# Tuning a minibinder against a MarR-type domain

The surface this binder covers is a short stretch of β-strand, the helices on either side of it and a nearby loop, with small nonpolar side chains and a tyrosine set among charged residues. It belongs to an HTH marR-type domain-containing protein from Hyphomicrobiales. All structures and outcomes here are model predictions that have not been checked by experiment.

Target sequence: MFDFANFLPYLLNRAGARLAIAWGRDAKPLGATLQEWRVLAALSTQRPQRMSELAISTTIDRTTLSRLVTRMEESTMVVRGRSEDDGREVQIDLTAYGEQLTQRMLPLATRYETVALDGFSPAEVATFKDMLKRVFTNLDRI

Starting binder, 93 residues: MEKEYYVGYAKKPANENSPIAIIGILEKDGENAKLTVIEFNKKDGILFEKTYDKKEMPKEFKEHVRIMKDFGLGKPATKEEAEKVYEKYVKLR

Structure prediction before any mutation:
């Protein structure tokens, strides 16, 4: 019997939707949307990045990402340019403001993770994250 | 001692906390260098001010010089232009 309430894509989407709603409510005074946060976080991990690298890092399609980066550049969160080392490709980097914004938003992201994982042991958290990564990798086959 | 000045403006600040103007001051003295970045917003005047010293923080210095100069966050400016920006925005709040 098909149990929609326990269907994996449904469970993932519902959990994600709750995080997105909470983010939209709580991140507004901090100055970045959830998608902007994903870009900021990706760049804070590895910078600068080509647009293709950033699309992979954020799992945002290229068209949406291009528009998003343009808006972020207009509000001085990021900057586009060509580095001396790779003058052939346009890259995206954090500004000092983008770095500051990332640091202000990190406690919010950490709090949401803490709330979401409340009651799990460290071993359960590690297993859960590993399983989610395996699901992500398996979906490359689609 | 050699100083280079850069000034930048945000095209569409998202809100009163967002930068509206940015100054970069790159100072060079032989092998020593430092970059000072000053950002202004409507709410605070000076939103952010930090100096990236090449010796103390070589990675951060290189990154922020790249952003200011190579990526063009700021455009080359005279000392007088940078001073006018500072005076204009430091007292906005």

Each round applies one or more mutations to the best design so far, which I call the reference. At first, that is the starting binder.

## Round 1: R66I

Binder R66, in the first helix, forms a salt bridge with target D93, rests against P48 and lies near the like-charged R47. The binder bearing R66I is predicted to stick to the target far worse than the reference.

The variant has no reliable docked position, so its contacts cannot be read. Isoleucine removes the repulsion from R47, but it cannot pair with D93, and that pairing probably matters more. R66 stays.

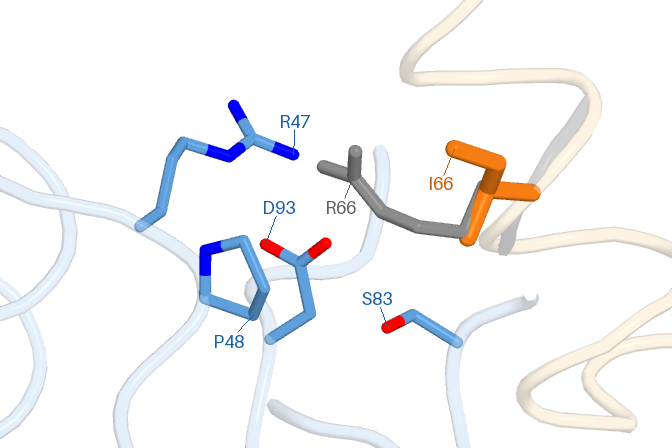
R66I laid onto the reference pose near target R47, P48, S83 and D93, with the old side chain gray, the new one orange and target residues blue. In every panel, a dashed line is a polar contact in that particular model; the text goes by what most predictions agree on, which may be fewer bonds.

## Round 2: P19H

P19 sits in a binder loop and leans on target T76 and Y97. Predicted binding by the P19H variant trails that of the reference.

No dependable complex emerges. Proline restrains its own backbone and offers a compact nonpolar ring to the tyrosine, and the larger, more polar histidine may give up both advantages. The mutation is dropped.

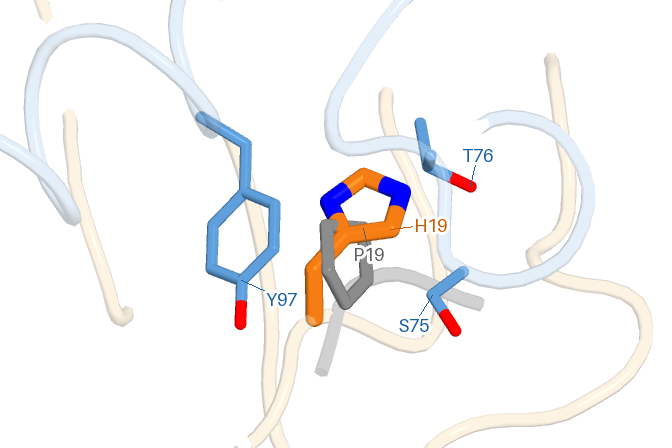
P19H with target S75, T76 and Y97.

## Round 3: P19F

The same proline, lying against target T76 and Y97, now becomes phenylalanine. Here we have a binder that is expected to underperform the reference by a wide margin.

Again the docking is uncertain. Phenylalanine is thoroughly nonpolar, so hydrophobicity alone does not seem to be what this spot needs. Its bulk, or the loss of proline's stiffness, is the likelier problem, and P19 remains.

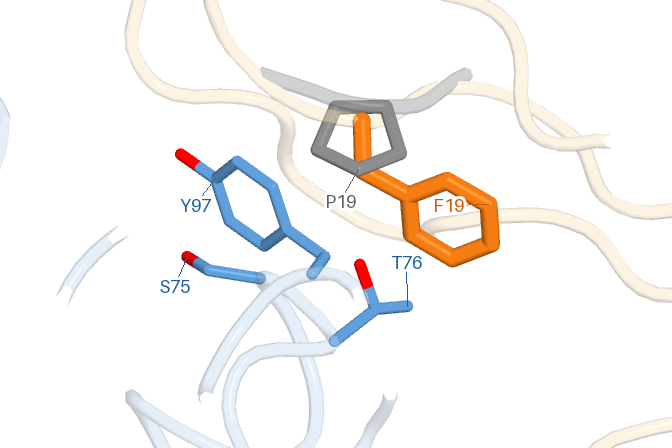
P19F beside target S75, T76 and Y97.

## Round 4: L73W

L73, in the loop after the binder's first helix, touches target T95. With L73W, the binder is modelled as sticking less well than the reference.

The model cannot place this variant with confidence. A plausible reading is that leucine already fills the space beside T95, and a rigid indole would push the partners apart. Leucine is retained.

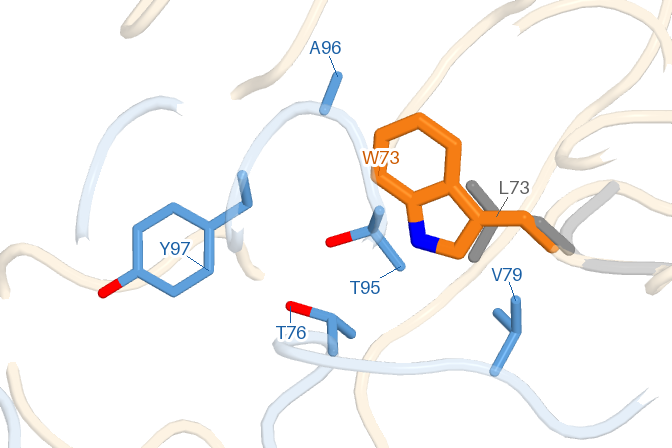
L73W with target T76, V79, T95, A96 and Y97.

## Round 5: K12E

Binder loop residue K12 lies against target E74, and their backbones share a hydrogen bond. Computed binding by the K12E variant falls far behind that of the reference.

There is no trustworthy pose to inspect. Glutamate could in principle make the same backbone bond, but it brings a negative charge up to an acidic residue, which may drive the loop away. The lysine stays.

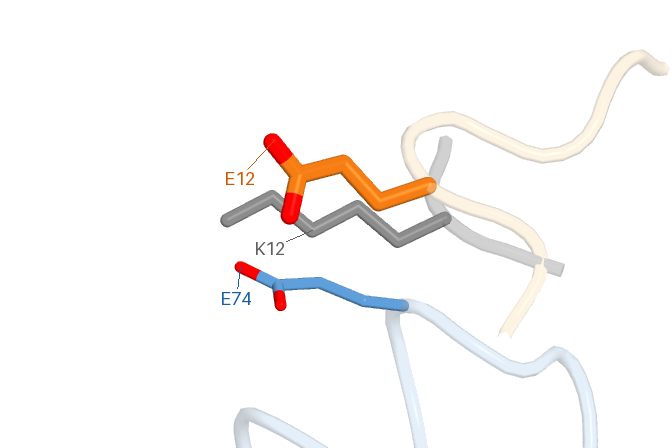
K12E next to target E74.

## Round 6: P19E

This mutation puts an acid in place of the binder proline that contacts target T76 and Y97. The resulting design is predicted to underperform the reference badly.

Its placement is unresolved, though covering a carboxylate with those neutral side chains would probably be costly. Histidine, phenylalanine and glutamate are all larger than proline and all free up the backbone, so size or loop shape could explain the whole series. P19 is kept.

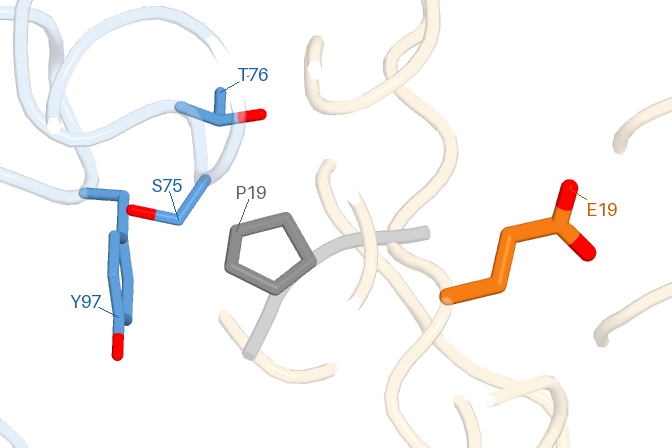
P19E laid onto the reference pose, with target S75, T76 and Y97.

## Round 7: K11L

K11, in the binder's loop, only grazes target E74. The binder bearing K11L is expected to hold the target much more weakly than the reference does.

No convincing pose is found, and such a light contact hardly explains so large a drop. The positive charge may help attract E74 from a distance, or leucine may alter the loop that carries K12. The mutation is discarded.

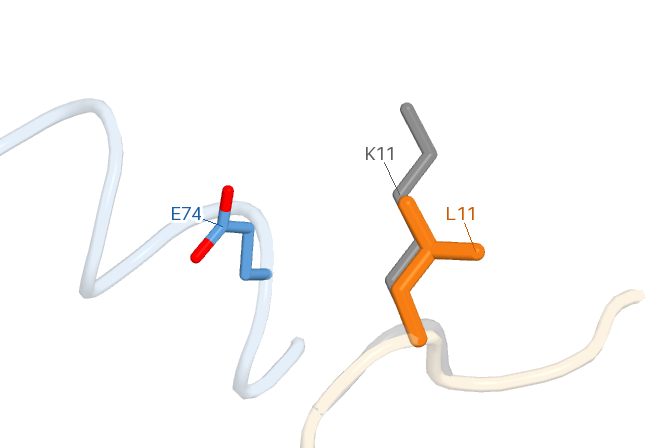
K11L near target E74.

## Round 8: I67L and F71E

Both positions are in the binder's first helix. I67 contacts target V79, D93 and T95, while F71 spreads across P48, V79, R80, G81, S83, Q91 and D93. Predicted binding by the double variant lags far behind that of the reference.

The model settles on no clear arrangement. I suspect F71E, which replaces a broad ring with an acid close to D93, but I67L also changes the shape presented to V79, and this round cannot separate them. Neither goes forward.

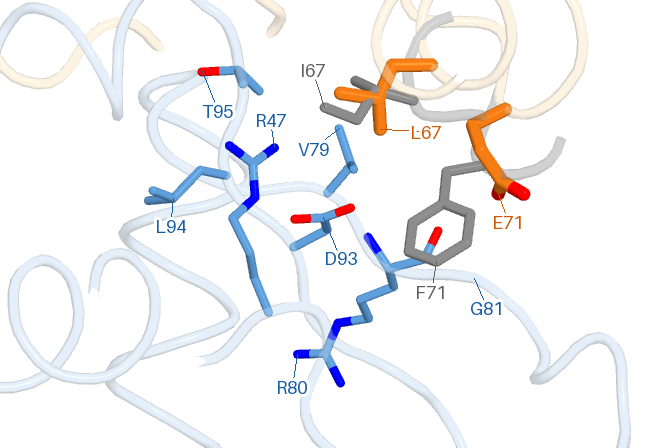
F71E and I67L with target R47, V79, R80, G81, D93, L94 and T95.

## Round 9: E60Q

E60 lies in the binder's first helix and has no persistent contact with the target. The design carrying E60Q outperforms the reference in predicted binding.

Q60 has no persistent contact either, so the contacts do not explain the gain. Removing a negative charge might ease the approach to acidic target residues such as D93 and E99, but that is a guess. This design becomes the reference.

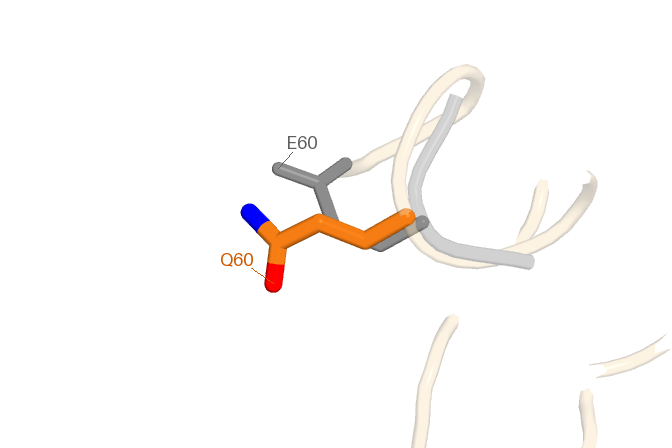
E60Q, with no target residue close enough to be drawn.

## Round 10: E39F

E39, on the binder's third strand, rests on target A96 and Y97 and hydrogen-bonds to Q100 and the backbone of Y97. The binder bearing E39F is predicted to stick better than the reference.

F39 gives up those hydrogen bonds, keeps the contacts with A96 and Y97, and reaches T76. Elsewhere, binder E63 loses its salt bridge to target R47, and binder R66 moves away from R47 and P48.

The likely explanation is that this largely nonpolar patch suits a ring better than a carboxylate, which has to shed water to sit there. Hydrogen bonds do not always repay that cost. E39F joins E60Q in the reference.

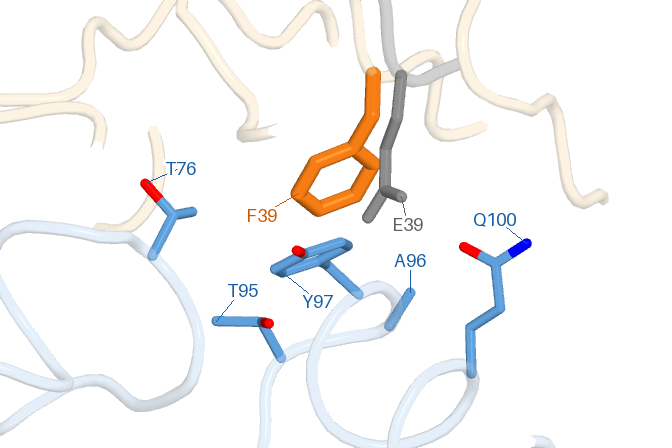
E39F with target T76, T95, A96, Y97 and Q100.

## Round 11: F71L

In the current reference, binder F71 covers target P48, V79, R80, G81, Q91 and D93. Modelled binding by the F71L variant is weaker than that of the reference.

L71 reaches only V79 and G81. Glycine has no side chain, so the strand at G81 probably offers a flat surface that a ring covers well. Leucine keeps the nonpolar character but lacks the breadth, and it is not adopted.

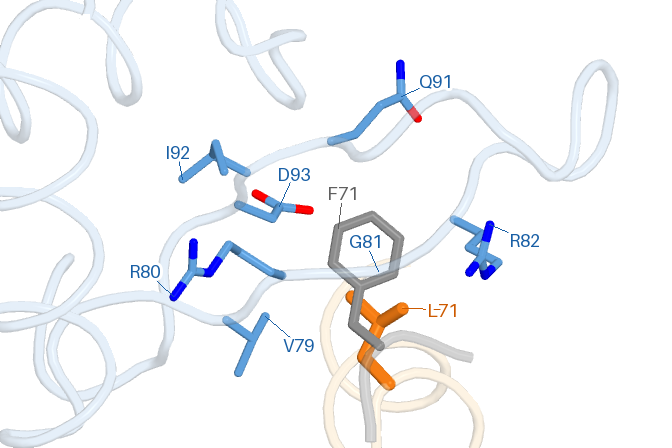
F71L with target V79, R80, G81, R82, Q91, I92 and D93.

## Round 12: E63R and F71W

Binder E63, in the first helix, now merely sits near the like-charged target E99. F71 still lies across target P48, V79, R80, G81, Q91 and D93. Carrying E63R and F71W together, the binder is expected to outperform the reference.

R63 forms a salt bridge with D93 and lies against R47, despite their shared positive charge. W71 keeps the phenylalanine's contacts and extends to R82, hydrogen-bonding to its backbone. Binder K11 also gains a backbone-to-backbone hydrogen bond with target E74.

Both mutations make chemical sense: arginine turns a repulsion into an ion pair, and tryptophan supplies a wider ring with an NH donor. Neither is tested alone, so the credit belongs to the pair. Both enter the reference.

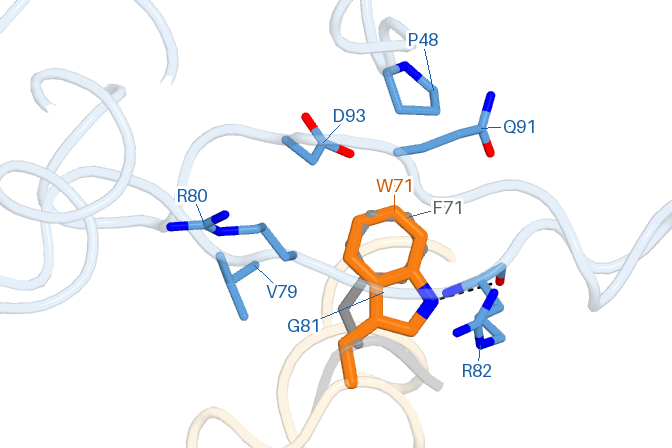
F71W with target P48, V79, R80, G81, R82, Q91 and D93.

## Round 13: D70E and L92K

Neither D70, in the binder's first helix, nor L92, in the loop at its C-terminus, touches the target consistently. The binder bearing D70E and L92K is predicted to stick about as well as the reference.

The longer E70 comes near the like-charged target E84, while K92 makes no lasting contact. Any repulsion seems mild, or else is offset by the other mutation. The reference is unchanged.

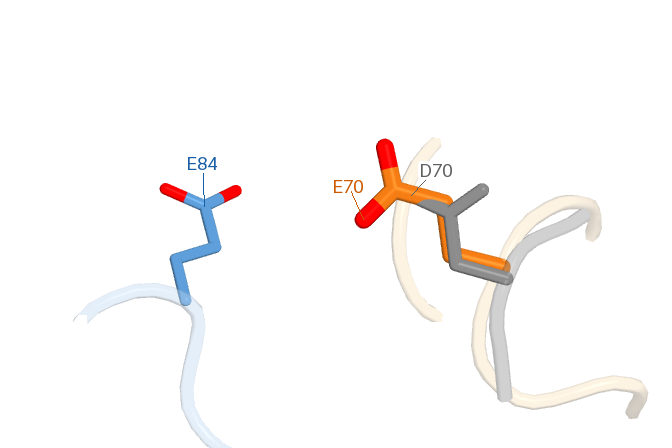
D70E near target E84.

## Round 14: M57N

M57 is a binder loop residue with no stable target contact. Computed binding by the M57N variant resembles that of the reference.

N57 does not engage the target either, which is probably why trading a nonpolar side chain for a small amide makes little difference. M57 stays.

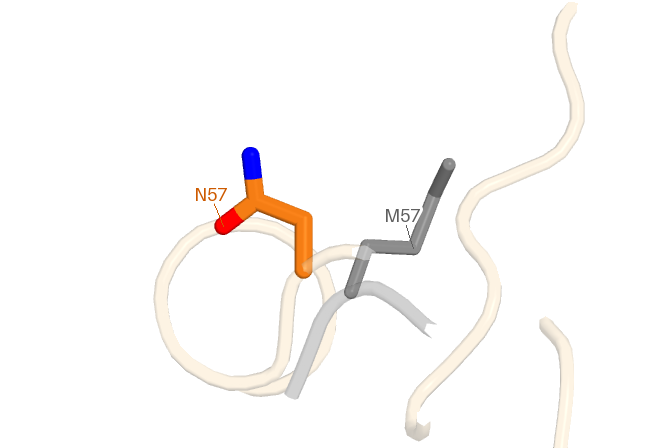
M57N, with no target residue within drawing range.

## Round 15: E49S

E49 is on the binder's fourth strand and, unlike its neighbours L47 and F48, has no regular contact with the target. The design carrying E49S matches the reference in predicted binding.

S49 also stays clear. Set beside E60Q, this suggests that removing an acid is no general recipe and that its location matters. The mutation is not kept.

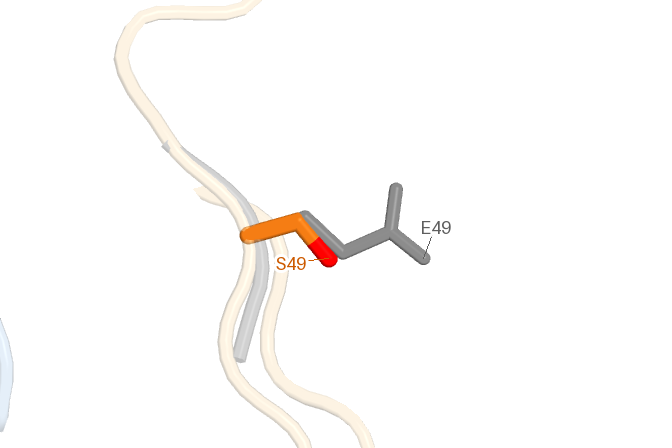
E49S, with no target residue near enough to show.

## Round 16: T36K

T36, on the binder's third strand, makes no sustained target contact. With T36K, the binder is expected to stick roughly as well as the reference.

K36 finds no partner on the target, so the added charge apparently has little to act on. The reference stands.

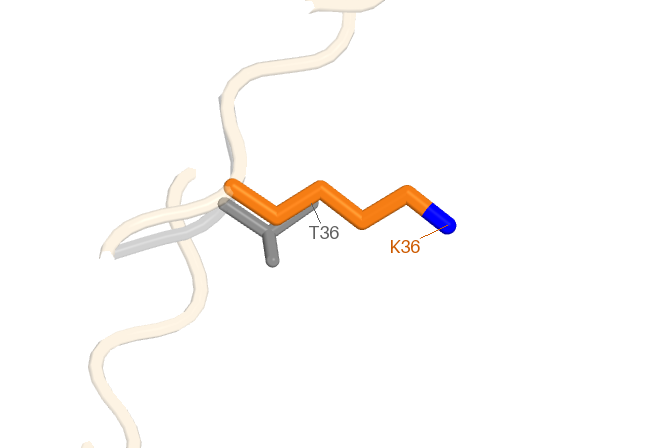
T36K, with no target residue close enough to appear.

## The best design and what this target wants

The best design comes from round 12 and carries E39F, E60Q, E63R and F71W. It is predicted to bind far better than the starting binder, with a confidently modelled interface.

Final binder: MEKEYYVGYAKKPANENSPIAIIGILEKDGENAKLTVIFFNKKDGILFEKTYDKKEMPKQFKRHVRIMKDWGLGKPATKEEAEKVYEKYVKLR

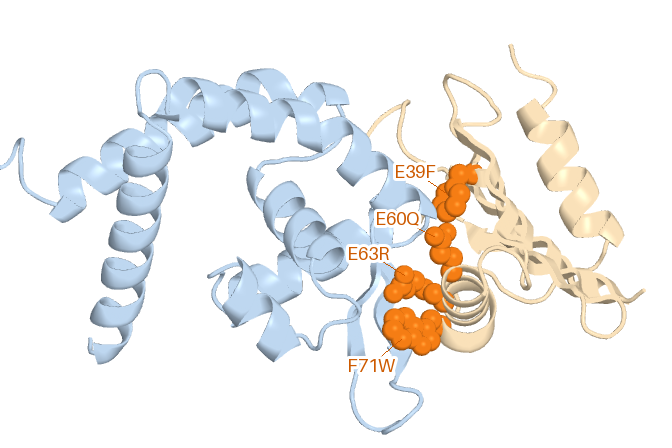
The whole final complex, with the target pale blue, the binder pale orange and the side chains that differ from the start as orange spheres.

The predictions favor aromatic side chains on two target patches. Binder position 71 needs a broad ring over target V79, R80 and G81, and the best design uses tryptophan, with I67 alongside. At position 39, phenylalanine suits target T76, A96 and Y97. Binder I22, L47 and F48 also pack on that second patch, though they are never varied.

Around those rings, the predictions favor positive charges facing the target's acids: binder R66 and R63 at D93, and K11 and K12 near E74. The evidence for R63 is tied to W71. Binder H64 hydrogen-bonds to target E99 but is untested, and glutamine is preferred to glutamate at binder position 60 for unclear reasons.

The changes to avoid, by these predictions, are larger residues at binder P19 or L73, a smaller one at 71, and loss of the positive charge at 11, 12 or 66. The substitutions tried at binder positions 36, 49, 57, 70 and 92 leave predicted binding about where it was.